The target was an FAD-binding FR-type domain-containing protein from Corynebacterium.

Target sequence: MVFGSNNFSDIQLTDWPQREKSDALTVTVANVERVAPDLLEISVVAPELRDHQLVGPDEFFGLLMPGPGKDYVPLTTTRVSNLRAQLAALPDAVRPDLRWYTVRSLDRAAGTLSFLLVTHGVSDASDTDIGPALRWALRVAPGDTCGIYPANGLWFRREPKPGTSQLLVADPTAAPSVAAILEFLEQFHPAELAAADVVFAATTNDEFEPGLVERWQSRVRSLALVTAQQDRLLEAVVSELRSHERPESVWCCGERDLAAGVRRFAVQEWGIDPKNVTFSAFWIRGQARG

Starting binder sequence: SIIRLVERLLKHFKNMTGTQVMHKLYKIISEMKKMLKKKGNKDKKLKKLIKRIEKFTEHIEKNFPEPDAKLSKKDKKVIKKLLKDVLKYLRKQ

In silico complex, binder last:
Amino acid sequence: MVFGSNNFSDIQLTDWPQREKSDALTVTVANVERVAPDLLEISVVAPELRDHQLVGPDEFFGLLMPGPGKDYVPLTTTRVSNLRAQLAALPDAVRPDLRWYTVRSLDRAAGTLSFLLVTHGVSDASDTDIGPALRWALRVAPGDTCGIYPANGLWFRREPKPGTSQLLVADPTAAPSVAAILEFLEQFHPAELAAADVVFAATTNDEFEPGLVERWQSRVRSLALVTAQQDRLLEAVVSELRSHERPESVWCCGERDLAAGVRRFAVQEWGIDPKNVTFSAFWIRGQARG
Amino acid sequence: SIIRLVERLLKHFKNMTGTQVMHKLYKIISEMKKMLKKKGNKDKKLKKLIKRIEKFTEHIEKNFPEPDAKLSKKDKKVIKKLLKDVLKYLRKQ
């Protein structure tokens, strides 16, 4: 995934990965590939990506997608204090939809950026219960244009020292972030990789990148794949976590109730200081998927 | 130092995501609780300030923003006053 130390602005990364300035880039779709039954890998290219540096391994970006039958119109501002407000002010004819994804790989020599998109069991863009990103991804072809707006990351090395432990919890929407974090640790901080505990939580295995468990289970301290129905998934994850030693820090992202519940368990049951728990909602159950 | 943490947050919170603000606030709470313990848990004003920060932080958490979302205009007003009150207290110590 990462192709050398110059892909990152800071390989020590001991504080929040923040981008000081960002602009939307116009990019061209180079490839759309189904890499698992419910997972797409999408690659985009632009000359500007040859000079792009990631602020951290879980750097996320805004995907700016034109509506059906419309061309992407590049954003012209170089500073955006509230991207959603700026988009809302655009005329309907040129307003893109916005969704956030993790940079899964960056090839600076090729100017190529790739990300993973969960399809949630949908294969037809005419499905009425899908959001704009999934609807776009199911119709998009190589050569089409869209925008990306690079932003921040969430993960950093909290007070690193030999043997510092950490827990990473992700559902399939956040699993690309964990994979990127583990690759960063493997390349730059391998002793910390060996002290990481990983829990992947899902309703199905069809939404994870191929070979994810096999790639990492012997490299990290522990790796568990927890499968349950969505309304019981948090309970199943918490049950798994009770068999673990308390980590020094927690990163937990995915569906809102899962992320918030793992954070609550870490603070209330394990007694971890909230400053050592990072959590974020990537989606909310009961709202449009994608 | 805790004063520097509060000063930096006060300077930058308008451009931070809600998640980033929550993280910084939890760090400030942790340091203020350490200070309270050193005072034998007897500083009534410090206790009240800690509770105000905790309540605001829980409010942000409950309204869990998108990864890149900034604080609302209303919440920006509240955190600004809260951090100024905390600084005023800390600078008298």

All structures and binding effects described here came from computation, and none was measured.

The first mutant, P67→L, was expected to improve binding. The starting binder could not be placed reliably on the target, but this one could, with L67 reaching from a loop to lie against the target's F60, L154 and F282. Leucine extends farther than proline and restores a backbone NH, so it probably both filled this hydrophobic patch and let the loop settle. The mutant became the working design.

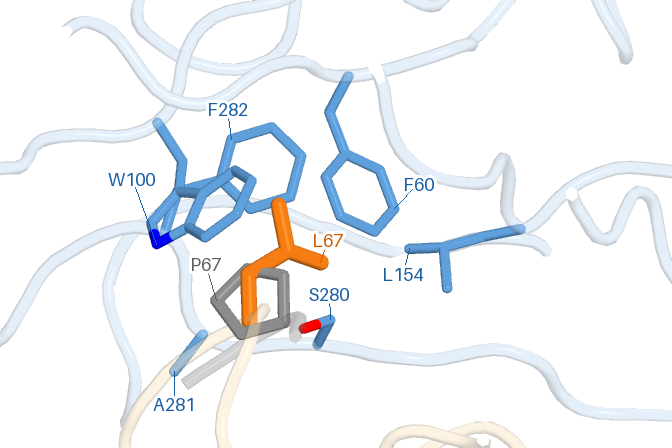
Binder P67→L near target F60, W100, L154 and F282, with the old side chain in gray, the new one in orange and target residues in blue. Only one of the repeated predictions is pictured each time, with dashes for its possible hydrogen bonds; the text goes by what most predictions agree on, which may be fewer bonds.

H23→K, applied to this binder, yielded a far looser binder in the prediction. H23, on the binder's second helix, had rested against the target's W16 and T278, and with lysine there the complex lost any dependable arrangement. A flat ring likely suited the tryptophan's neighborhood better than a flexible, charged chain. Histidine stayed.

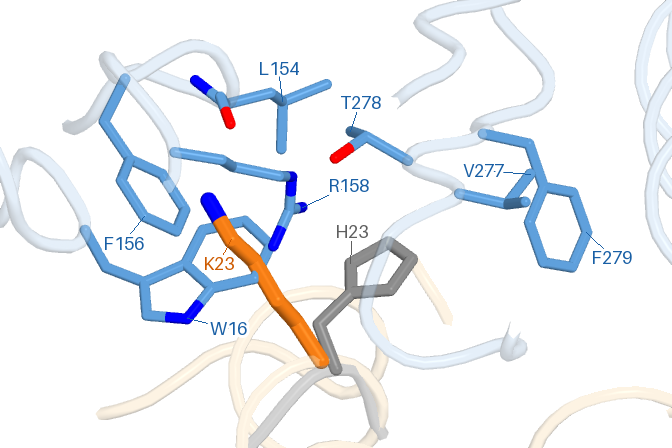
Binder H23→K laid onto the earlier design's pose, with target W16, F156 and T278 among the residues shown.

In a word, the forecast for L71→Q was worse. Neither leucine nor glutamine at this loop position held a consistent contact with the target. Elsewhere, the binder's P65 gained a backbone hydrogen bond to target A281, while its E66 lost a salt bridge to target R84. The leucine may have supported the loop from within the binder, though the contacts did not establish that. It was retained.

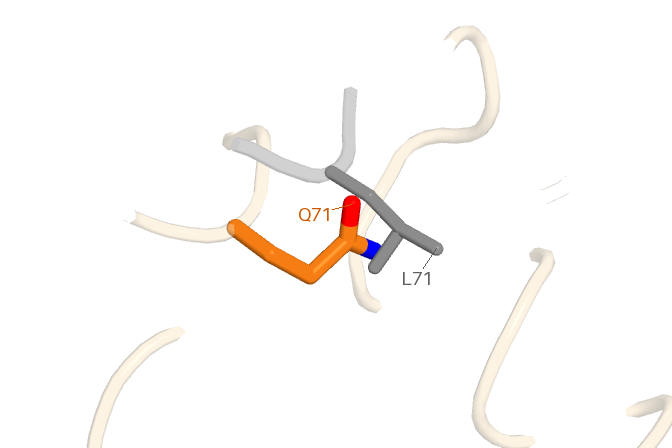
Binder L71→Q, with no target residue near enough to be drawn.

K70→L was expected to leave binding about as it was. The loop lysine had donated a hydrogen bond to the backbone of target S81, whereas leucine only grazed target N82. That bond was apparently worth little, as is common where water can substitute. The mutation was not adopted.

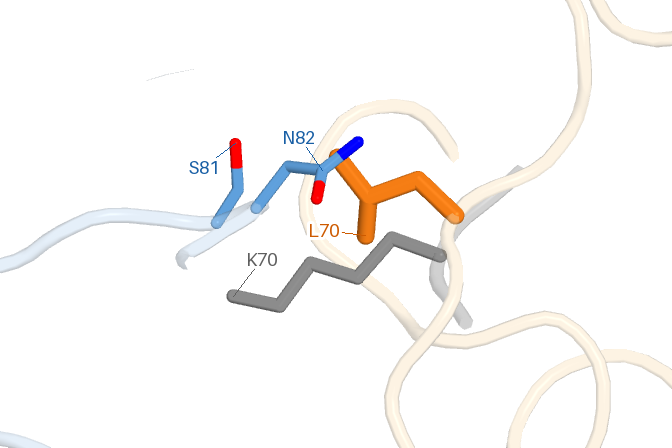
Binder K70→L beside target S81 and N82.

M16→L yielded a binder predicted to be roughly equivalent to the working design. This loop methionine had only brushed target Q18, and leucine made no lasting contact. The binder's E66 came to rest on target I284 and its L67 gained a backbone hydrogen bond to target A281, while its S30 and K70 lost their hydrogen bonds to target D273 and S81. These shifts may have offset one another, and M16 was kept.

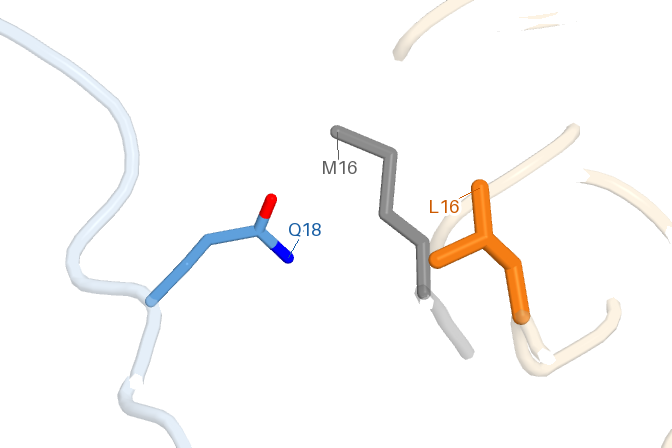
Binder M16→L beside target Q18.

If I had to sum up the prediction for H23→K/L71→Q/K76→L, it would be far worse. No trustworthy complex emerged. Of the three original residues, only H23 had steadily touched the target, at W16 and T278. H23→K had been enough alone to cause such a loss, so nothing could be concluded about K76→L on the fourth helix. All three were dropped.

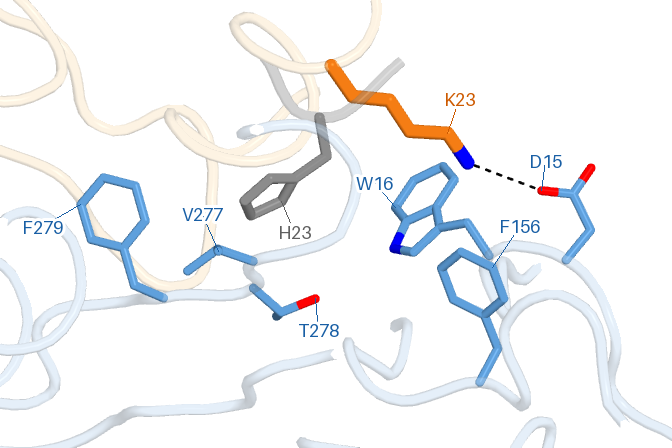
Binder H23→K from the triple mutant, with target W16, F156 and T278 among the residues shown.

Y26→F was expected to make little difference to binding. Removing the hydroxyl from this second-helix residue cost a hydrogen bond to target R263, but the ring still lay against the target's R263, P274 and K275. Meanwhile, binder N15 picked up contact with target S81, and binder E61 lost contact with target F279. The ring seemed to matter more than its hydroxyl. The working design kept tyrosine.

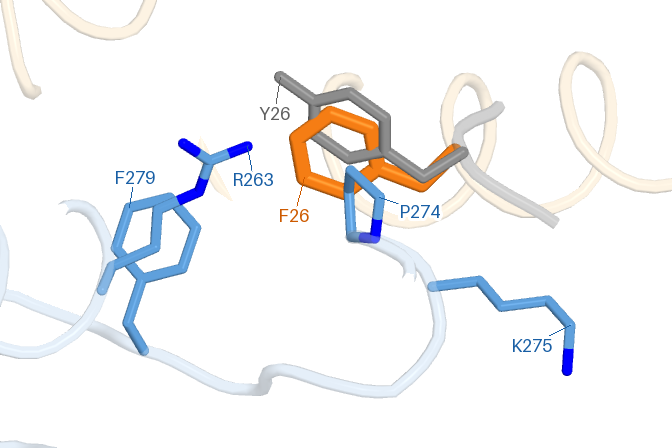
Binder Y26→F among target R263, P274, K275 and F279.

M22→E/L67→F gave a much looser binder by prediction, with no well-defined placement on the target. M22, on the second helix, had leaned on target F279, and L67 had occupied the patch formed by target F60, L154 and F282. Glutamate would bring a charge against an aromatic face, and phenylalanine might be too bulky or rigid for leucine's place. Either could have been responsible, and neither was carried forward.

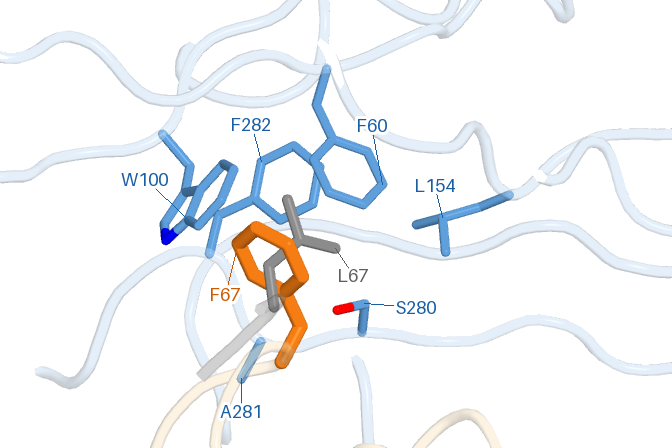
Binder L67→F from the double mutant, with target F60, W100, L154 and F282 among the residues shown.

The computed verdict on P65→M/D68→R was far worse, and the binding geometry became uncertain. In the binder's loop, P65 had touched target I284, while D68 had formed a salt bridge with target R84 and both hydrogen-bonded to and rested on target W100. Arginine would put one positive charge near another, and losing proline could loosen the loop. The two effects could not be separated, and the pair was discarded.

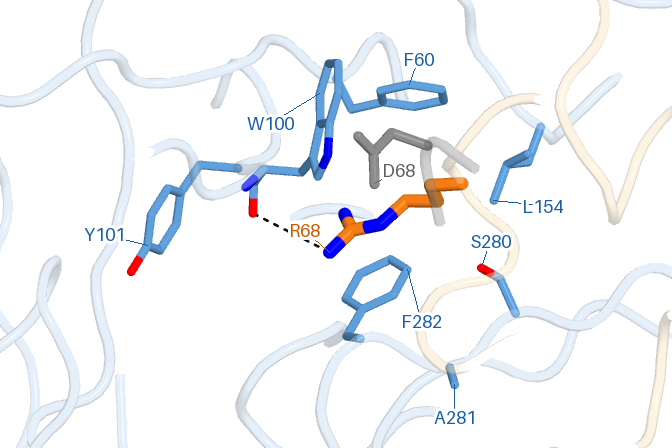
Binder D68→R from the double mutant, with target F60, W100 and Y101 among the residues shown.

R8→K/H23→K/K27→I was expected to weaken binding greatly. R8, on the first helix, had no regular partner on the target, K27 had lain along target K275, and H23 had sat against target W16 and T278. The mutant could not be positioned with any certainty. H23→K was again a sufficient explanation, leaving the other two mutations unjudged, and the working design was unchanged.

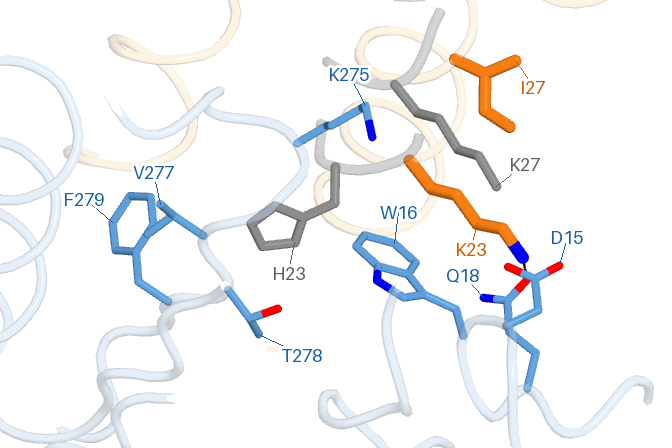
Binder H23→K and K27→I, with target D15, W16, K275 and T278 among the residues shown.

S30→I, applied to the working design, produced a far looser binder in the model, with no convincing docked structure. This second-helix serine had hydrogen-bonded to target D273 and touched target K275. Since M16→L had shed that same bond without apparent harm, the likelier problem was a bulky, branched hydrophobe crowding two charged residues. Serine stayed.

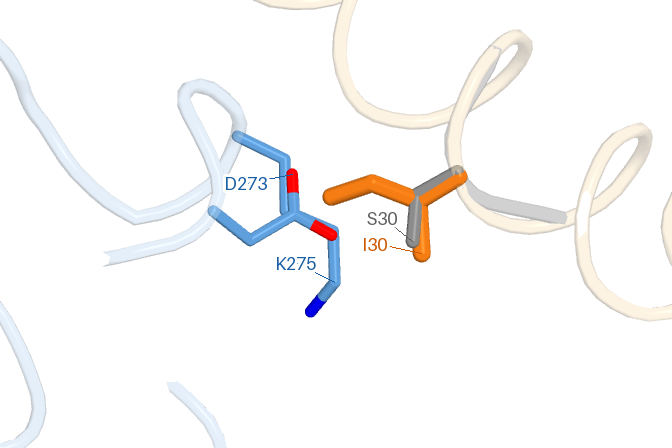
Binder S30→I laid onto the earlier design's pose, beside target D273 and K275.

In a word, T19→V/K24→L was predicted to be better. Both sites were on the second helix. Valine, like threonine, only skimmed the target's L154, F279 and S280, and leucine gave up the lysine's faint contacts with target D15, W16 and Q18. Elsewhere, binder R8 gained a hydrogen bond to target Q18, K27 a salt bridge to target D15, and E66 a contact with target I284. The binder's S30 and K70 lost their hydrogen bonds, and its E66 lost the salt bridge to target R84. Removing a hydroxyl near hydrophobic residues may have helped, but neither mutation could be credited alone. Both entered the working design.

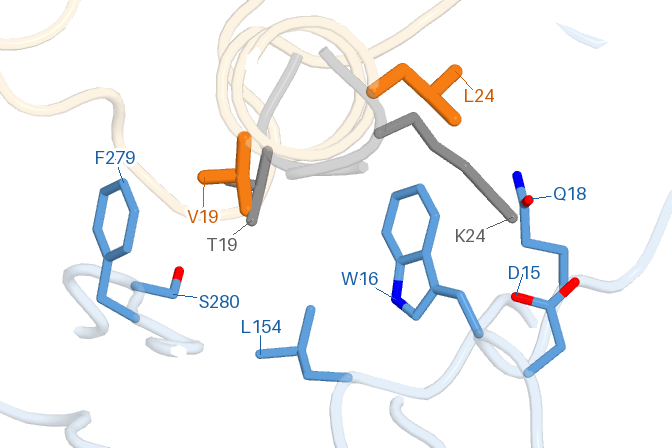
Binder T19→V and K24→L near target D15, W16, Q18, L154, F279 and S280.

E61→L was expected to strengthen binding. This third-helix glutamate had lain against target R263 and formed a salt bridge with it. Leucine kept the contact with R263 and also reached target F279, suggesting that covering the aromatic ring and the arginine's hydrocarbon stem was worth more than pairing the charge. Binder Q20 gained a hydrogen bond to target Q18 as binder R8 lost its own, and binder Y26 no longer leaned on R263. L61 was carried forward.

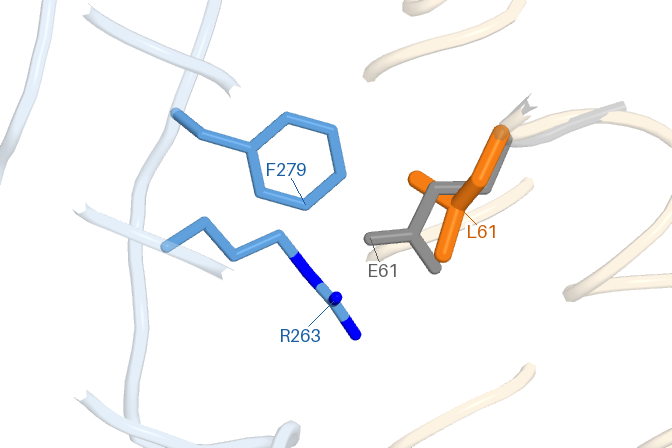
Binder E61→L beside target R263 and F279.

L71→Q, applied to this updated design, yielded a far looser binder in the prediction. Again neither side chain engaged the target steadily, yet the binder shifted position and its Q20 lost the hydrogen bond to target Q18. A penalty in two backgrounds suggested an indirect structural role for the leucine, which was kept.

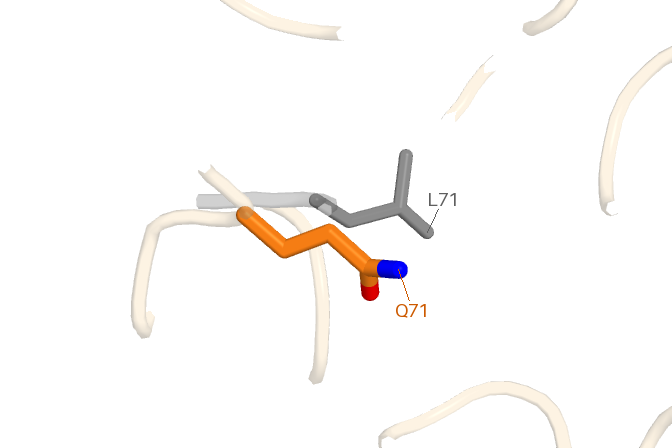
Binder L71→Q, with the old binder laid onto the new pose and no target residue near enough to be drawn.

Summed up in a word, the prediction for R8→K/N15→D/G18→A was better. On the first helix, K8 lost the arginine's marginal contact with target D15, and the new aspartate at binder position 15 grazed target S81 just as asparagine had. Neither glycine nor alanine at binder position 18 held a contact, so the interface did not explain the gain. Alanine may have steadied the second helix, but no mutant isolated it. All three were kept.

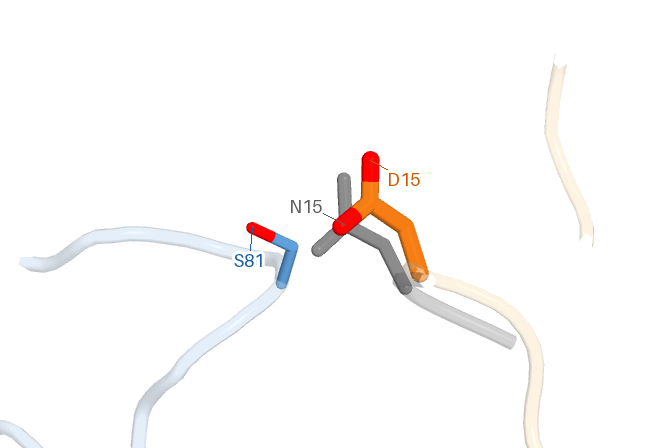
Binder N15→D from the triple mutant, beside target S81.

That mutant was the best design overall, carrying R8→K/N15→D/G18→A/T19→V/K24→L/E61→L/P67→L. It was predicted to bind far better than the start, through a confidently modelled interface.

Final binder sequence: SIIRLVEKLLKHFKDMTAVQVMHLLYKIISEMKKMLKKKGNKDKKLKKLIKRIEKFTEHILKNFPELDAKLSKKDKKVIKKLLKDVLKYLRKQ

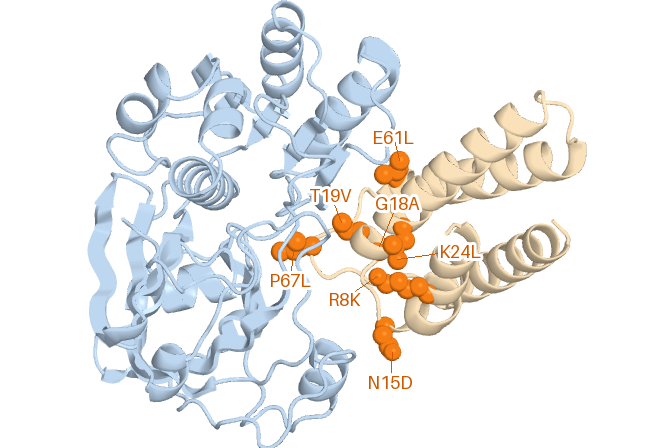
The final complex, with the target in pale blue, the binder in pale orange and side chains that differ from the start as orange spheres.

The predictions favored a binder that presented a loop and its neighboring helices to a largely hydrophobic surface. In the loop, leucine at 67 fitted among the target's F60, W100, L154 and F282, and the backbone at 65 and 67 hydrogen-bonded to the target strand at A281. Binder F64, never varied, spanned the target's R256 to R263 helix face and its F279 to A281 strand. Acidic D68 complemented target R84 and W100, while hydrophobic side chains at binder positions 22 and 61 covered target F279.

Along the second helix, the models favored histidine at 23 against target W16 and F156, flanked by V19 and Q20 on W16, an aromatic ring at 26 against target P274 and K275, and a small residue at 30. The hydrogen bonds from binder Y26 and K70 appeared dispensable. The mutations to avoid, by prediction, were lysine at 23, isoleucine at 30 and glutamine at 71, along with the pairs M22→E/L67→F and P65→M/D68→R, whose individual costs remained unknown.